Side-chain substitutions in a minibinder against endoribonuclease YbeY

The target is endoribonuclease YbeY from unclassified Candidatus Omnitrophota.

Target sequence: MVNCQRRRAVPLTWLRRLATRAAAIVGIRQDVVLVVSFIEDRMMTNLHEQFLGRPIPTDVLTFRYPRGPATSHPRHEAVVQGEILISPTAAWRYARRHRLSYRTELARYVVHGLLHWLGHDDRTTVQQRRMRAMEDKVLSRVRHGHPHG

Starting binder sequence: MKEPRFYFWNAEDDDELFEVWEKMPEKSPEERIEIFRKILQELIEKLPENGEIDLEERIKLMEEYLKKL

The predicted pose of the binder on its target:
Amino acid sequence: MVNCQRRRAVPLTWLRRLATRAAAIVGIRQDVVLVVSFIEDRMMTNLHEQFLGRPIPTDVLTFRYPRGPATSHPRHEAVVQGEILISPTAAWRYARRHRLSYRTELARYVVHGLLHWLGHDDRTTVQQRRMRAMEDKVLSRVRHGHPHG
Amino acid sequence: MKEPRFYFWNAEDDDELFEVWEKMPEKSPEERIEIFRKILQELIEKLPENGEIDLEERIKLMEEYLKKL
């Protein structure tokens, strides 16, 4: 059914529901606005060049915006506090290479961005293993329905 | 209890977006990202909760901001 060779379909509705569940699992329980953007490699490469020297994944880029609603009335205005940019092409290549589900890899990239937005880092090998373990746990819990609490 | 709001968009054909990005005036990367944030802010203020951002609308706002710079 899906033609993966022409265009990388992105299941936006499914991913939005997944992101909402993932946010609850990782403890994001505040009225914040996050934008998740799926962009092609050309735009991703351009943006990545502007952050030379930073340990950012080439497949996922996370912007944390400094304007928090701490001193303003956040309930009156939706304030964008972050953007997670994802390359669907990168996720597809990784999934194909490793015989994994493309949709699952897209979901992992979303979770990765959420964890980065929260301040988790993956610069060192130890941090990378911790990040991967957290991603695995979140994805497992989201896939198995709605845990209470 | 509050929960985050997510806005999603897909720039599967981002040639027009890339061309607008290329025309941004000489500003630091941080300043360009702030313009990007302001455009996103305007877009989501007009959308229902957890809506989808329209590609054409985002490009239009970026072009309008370029005229003001």

Nothing here is measured; every structure and every effect on binding is predicted.

1. For Q41M, the predicted outcome is a large loss of affinity. Gln41, in the binder's second helix, hydrogen-bonds to the backbone of target Ala78 and Val80 and rests against Val79 and Val80 in that loop. With methionine, the binder has no reliable placement on the target. A long, nonpolar side chain may be a poor partner for these polar backbone groups. The starting design remains the running best.

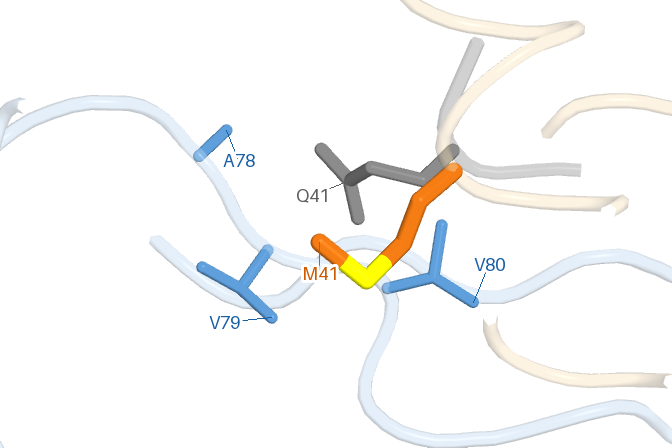
Q41M beside target Ala78, Val79 and Val80, with the old side chain in gray, the new one in orange and target residues in blue. Here and below, any dashes link polar atoms that lie close in one sampled model; some don't hold up in repeat predictions, and the text doesn't count them.

2. E3Y is expected to make the design bind worse. Glu3, in the binder's opening loop, only grazes target Thr20, Gln30 and Asp31. Tyrosine settles against target Thr20, and binder Ala11 gains contact with target Ile39. These added contacts do not explain the decline, and the mutant is dropped.

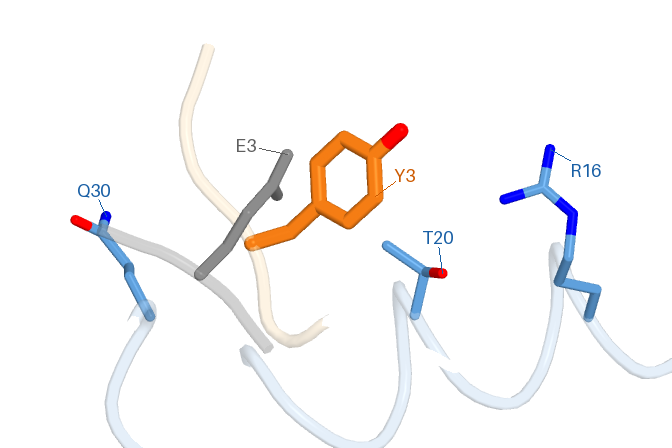
E3Y with target Arg16, Thr20 and Gln30.

3. The computed effect of R5V/N10F on binding is unfavorable. Arg5, on the binder's strand, forms a salt bridge with target Asp31 and backbone hydrogen bonds with target Val32 and Leu34. Binder Asn10, in the following loop, touches target Leu12. The mutant cannot be placed with confidence. Valine removes a charge and phenylalanine adds bulk, but their effects cannot be separated, and neither is kept.

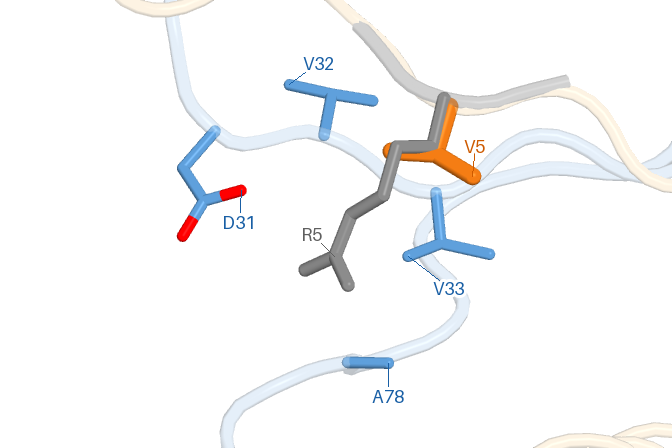
R5V with target Asp31, Val32, Val33 and Ala78.

4. P4A/Q41S seems, in the model, to help binding. In the binder's opening loop, alanine loosens proline's contact with target Ala23 and Ile28, while Ser41 gives up glutamine's hydrogen bonds to the target loop. Elsewhere, binder Ala11 meets target Ile39, binder Trp21 meets target Asn46, and binder Asp14 bonds to the backbone of target Met43, although contacts with target Arg7, Ala78 and Glu83 lapse. Smaller side chains may let the binder settle differently. The glutamine's bonds appear dispensable here, so their loss alone is unlikely to explain Q41M. Both substitutions enter the running best.

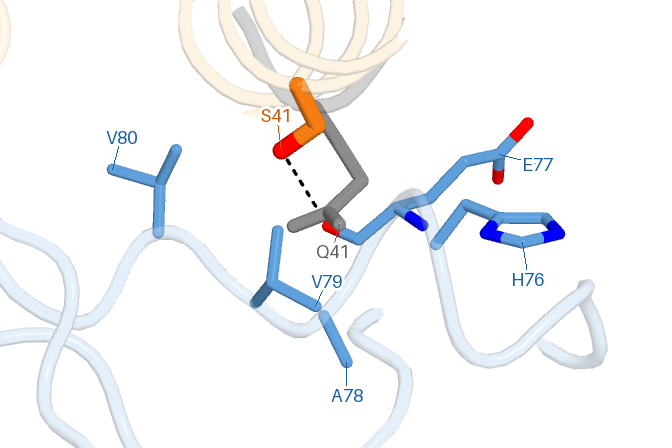
Q41S beside the target loop from His76 to Val80.

5. With W9F, predicted binding improves. On the binder's strand, either residue pairs its backbone with target Val36 and Phe38 and lies against target Ser37. Phenylalanine loses tryptophan's hydrogen bond to that serine, and the salt bridge from binder Arg5 to target Asp31 also disappears. Meanwhile binder Arg32 gains a hydrogen bond to target Gln50 and contact with target Phe51. The smaller ring may allow a better seating of the binder's second helix. Phe9 is carried forward.

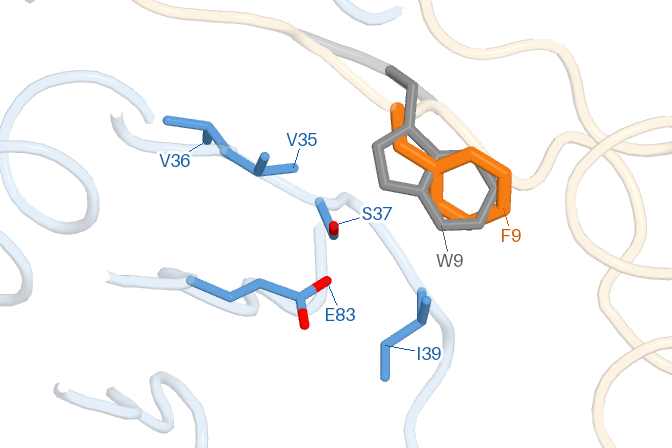
W9F with target Val35, Val36, Ser37, Ile39 and Glu83.

6. Per the model, D14E/K38L probably leaves recognition of the target about the same. Binder Asp14, in the loop after the strand, bonds to the backbone of target Glu40, and the longer glutamate also reaches that of target Met43. In the binder's second helix, Leu38 touches target His73, where lysine has no steady partner. Losses may offset these gains, since binder Leu17 leaves target Met43 and binder Asn50 loses its bond to target Arg16. The running best is unchanged.

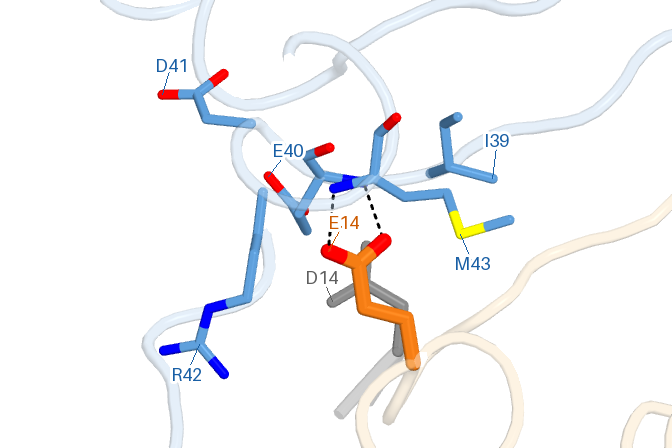
D14E beside target residues Ile39 to Met43.

7. For R32I/I44W, the prediction is a steep drop in affinity. Both positions lie in the binder's second helix, where Arg32 engages target Gln50 and Phe51, and Ile44 leans on target Val80. The mutant has no dependable bound arrangement. Isoleucine cannot supply arginine's side-chain hydrogen bond, and tryptophan may crowd the target loop; either could contribute. The pair is discarded.

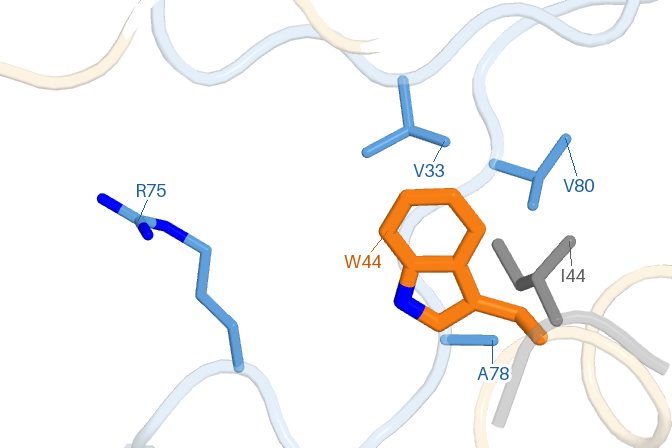
I44W with target Val33, Arg75, Ala78 and Val80.

8. K2N/F9W is predicted to make the design bind far worse. In the binder's opening loop, Asn2 touches target Gln30 and Asp31 but lacks the backbone hydrogen bond that Lys2 makes to Gln30. Binder Trp9 recovers its bond to target Ser37, while binder Arg32 releases target Gln50 and Phe51, and binder Phe36 leaves target Leu47. This largely mirrors mutant 5 and suggests that tryptophan costs contact with the target helix, though K2N may share the blame. Lys2 and Phe9 stay.

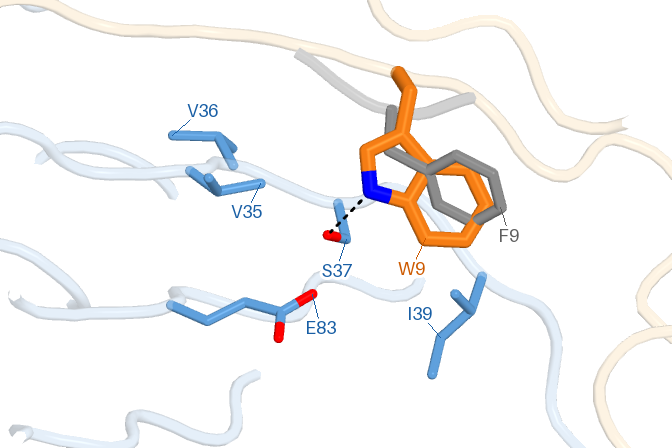
F9W with target Val35, Val36, Ser37, Ile39 and Glu83.

9. The modelled effect of F8E/I44V on binding is strongly unfavorable. Phe8, on the binder's strand, nestles among target Leu12, Leu15, Arg16, Val36 and Phe38, a mostly hydrophobic patch between helix and strand. Binder Ile44 touches target Val80, and valine shortens that side chain. No trustworthy complex emerges. Burying a carboxylate in place of the ring is a plausible cause, but it is not tested alone. The running best stands.

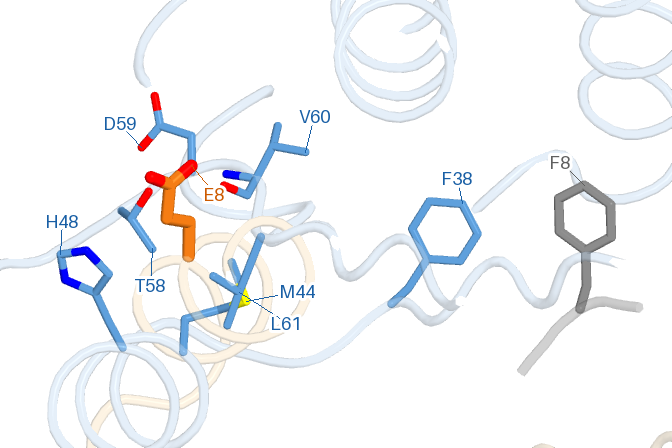
F8E laid onto the earlier design's pose, with target residues including Phe38, Met44, His48 and Leu61.

10. A11P/R32K appears to help predicted binding. Just past the binder's strand, proline has no amide hydrogen to donate, and Ala11's backbone pairing with target Phe38 gives way to a backbone bond with target Arg7. Neighbouring binder Asn10 now bonds to that arginine too and touches target Leu12 and Phe38. Binder Lys32 preserves the hydrogen bond to target Gln50 and the contact with target Phe51. A stiffer loop may position Asn10 better, although the credit belongs to the pair. Both join the running best.

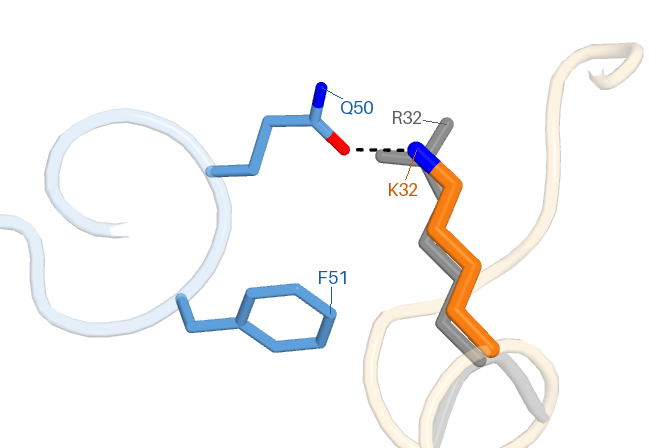
R32K with target Gln50 and Phe51.

11. With F8Y/E45D, computed binding worsens sharply. Tyrosine adds a hydroxyl to the binder ring that sits among target Leu12, Leu15 and Phe38. Aspartate shortens Glu45, which reaches from the binder's second helix to target His76. The mutant's position on the target is uncertain, so its contacts are unknown. As with F8E, polarity in the hydrophobic patch may be costly, but a second substitution again clouds the inference. Neither is retained.

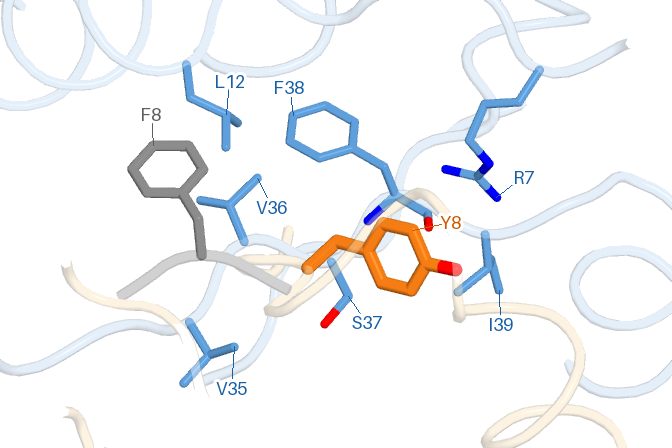
F8Y laid onto the earlier design's pose, with target Arg7, Leu12 and Val35 to Ile39.

12. According to the model, E12K/I33R probably leaves recognition intact. Binder loop position 12 hardly reaches target Arg7 with either charge. In the binder's second helix, Arg33 lies against the same aromatic residues as isoleucine: target Phe51, Phe63 and Tyr65. Arginine's hydrocarbon stem and flat end group can both rest on rings, which may explain the tolerance. The running best does not change.

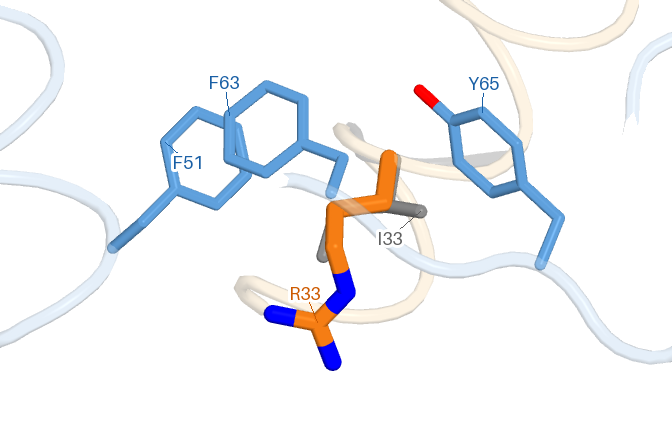
I33R with target Phe51, Phe63 and Tyr65.

13. For P29I/F36M, the predicted outcome is essentially no change in affinity. Both substitutions fall in the binder's second helix. Ile29 touches target Phe51 as proline does, while Met36 keeps phenylalanine's contact with target Phe63 and trades target Leu47 for Phe51. This hydrophobic surface seems to accept more than one side-chain shape. The mutant is not carried forward.

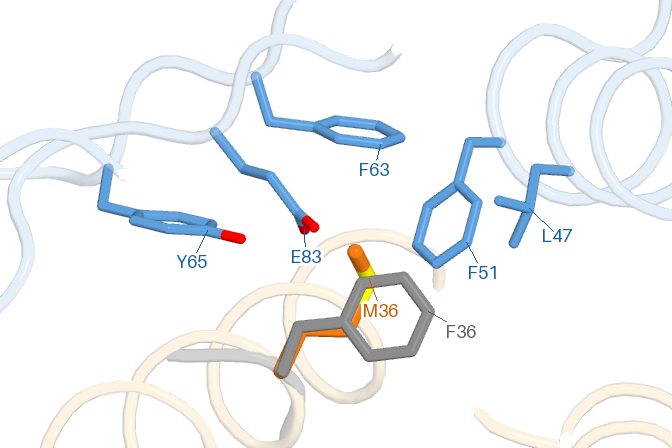
F36M with target Leu47, Phe51, Phe63, Tyr65 and Glu83.

14. A4I/L40R is expected to make the design bind much worse. Ala4, in the binder's opening loop, only brushes the target near Ala23 and Ile28. Leu40, in its second helix, fits against target Val35, Val80 and Glu83. The mutant finds no convincing placement. Arginine could in principle pair with the glutamate, but burying its charge beside the valines may cost more, and the bulkier Ile4 could also interfere. Both are left behind.

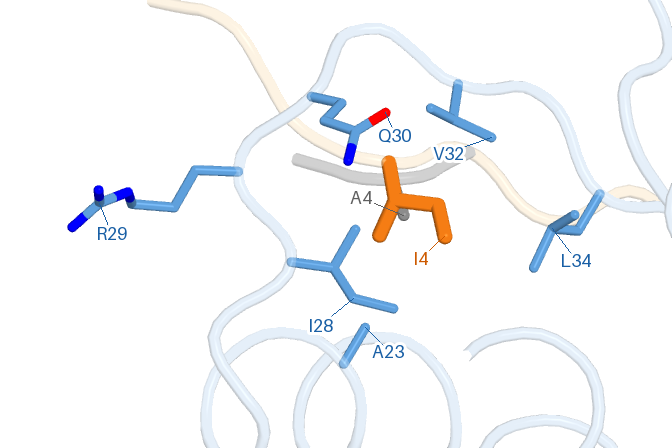
A4I with target Ala23, Ile28, Arg29, Gln30, Val32 and Leu34.

15. The computed effect of R5K/E12P on binding is roughly neutral. Binder Lys5 loses arginine's contact with target Val33 but keeps the strand pairing with target Val32 and Leu34. Binder Pro12, like glutamate, scarcely meets target Arg7, and binder Leu40 picks up target Tyr65. Position 5 may work largely through its backbone, though R5V/N10F cautions against assuming that any side chain will do. The running best is retained.

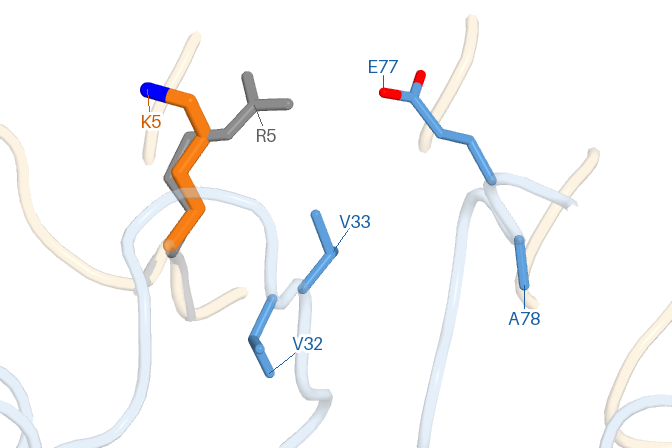
R5K with target Val32, Val33, Glu77 and Ala78.

16. R37Q seems to matter little for predicted binding. In the binder's second helix, glutamine keeps arginine's contact with target Tyr65, adds target Val79 and bonds to the backbone of target Pro66 and Val80. Binder Phe36 and Leu40 also reach the tyrosine, but binder Asn10 loses its bond to target Arg7. New hydrogen bonds replace bonds to water, so their net value may be small. Arg37 stays.

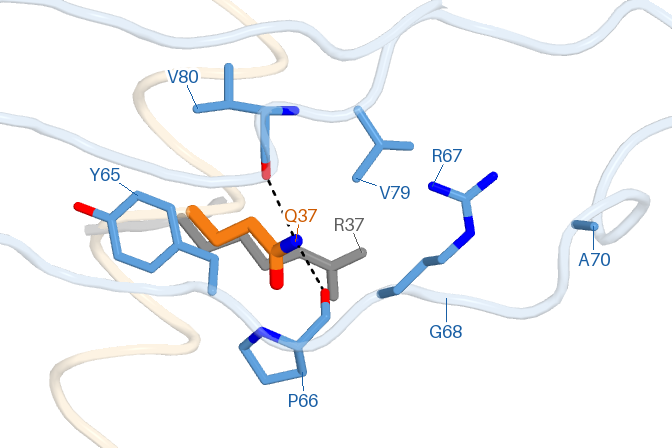
R37Q with target residues including Tyr65, Pro66, Val79 and Val80.

17. With E45K/G51A, modelled binding worsens greatly. Lysine reverses the binder's charge beside target His76, and alanine replaces a binder loop glycine that only skims target Arg16. No reliable complex is available to explain the result. Both mutants that alter Glu45 fare badly, but each carries another suspect: here, glycine may permit a turn that alanine strains. The pair is rejected.

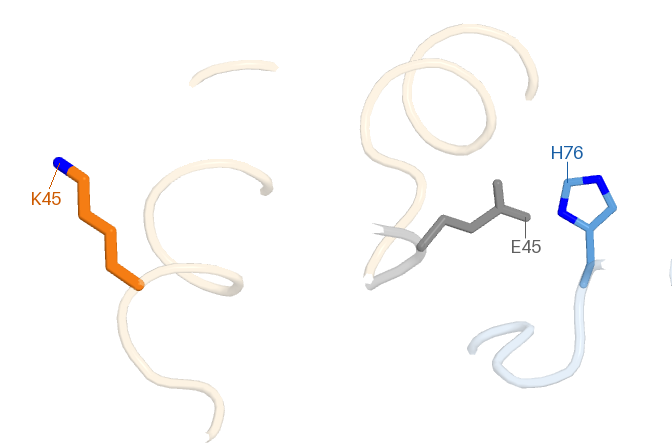
E45K laid onto the earlier design's pose, with target His76.

18. Per the model, R37E/L40W probably impairs recognition of the target. In the binder's second helix, Glu37 keeps target Tyr65 and adds target Pro66 and Arg67. Binder Trp40 keeps leucine's partners, adds target Tyr65 and hydrogen-bonds to target Glu83, while binder Arg58 loses its salt bridge to that glutamate. The large ring may displace a more valuable interaction, though the charge reversal at position 37 could also count. The running best holds.

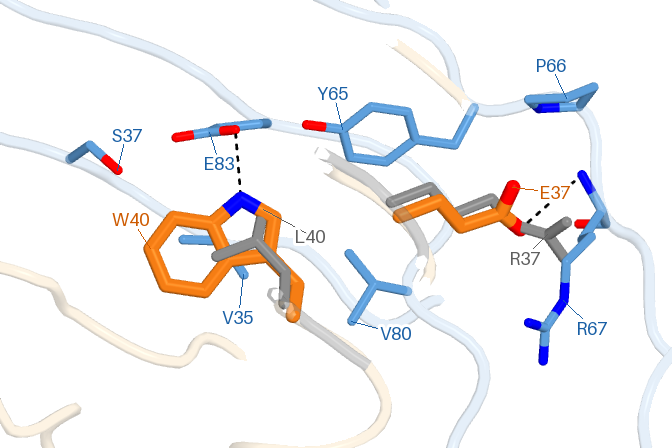
R37E/L40W with target Val35, Ser37, Tyr65, Pro66, Arg67, Val80 and Glu83.

The best design overall is mutant 10, which carries P4A/W9F/A11P/R32K/Q41S. It is predicted to bind far better than the starting design, and its interface is modelled with confidence.

Final binder sequence: MKEARFYFFNPEDDDELFEVWEKMPEKSPEEKIEIFRKILSELIEKLPENGEIDLEERIKLMEEYLKKL

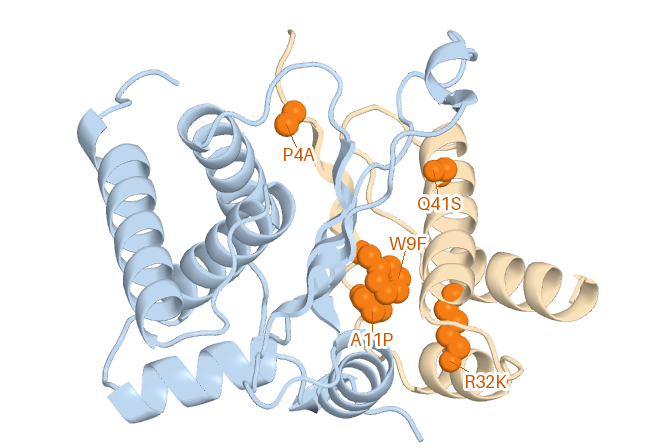
The whole final complex, with the target in pale blue, the binder in pale orange and the side chains that differ from the start as orange spheres.

Against this target, the predictions favor a binder strand whose positions 5, 7 and 9 pair with the backbone of target Val32, Leu34, Val36 and Phe38. Binder Phe6 and Phe8 supply nonpolar rings to the surface between the target's strand and helix. At position 9, phenylalanine is preferred to tryptophan, the only gain traced to a single substitution. Beyond the strand, binder Asn10 and Pro11 engage target Arg7.

The favored design covers target Met43, Leu47, Phe51, Phe63 and Tyr65 with hydrophobic residues from its helices: Leu17, Phe18, Trp21, Pro29, Ile33 and Phe36. Positions 29, 33 and 36 accept other side chains that preserve the packing. Polar links surround this surface, from binder Asp15 to target Arg42, binder Lys32 to target Gln50, and binder Arg58 to target Glu83. Near target Val80, the predictions favor moderate aliphatic side chains at binder positions 40 and 44 and a small polar one at 41, the last tested together with alanine at 4.

The predictions argue against methionine at binder position 41 and tyrosine at 3. Less certainly, because the substitutions come in pairs, they discourage polar groups at 8, charge or great bulk at 40, a large ring at 44, and replacement of Glu45 or Gly51. Extra contacts alone are a poor guide to predicted affinity, so each substitution is best judged by what happens across the whole interface.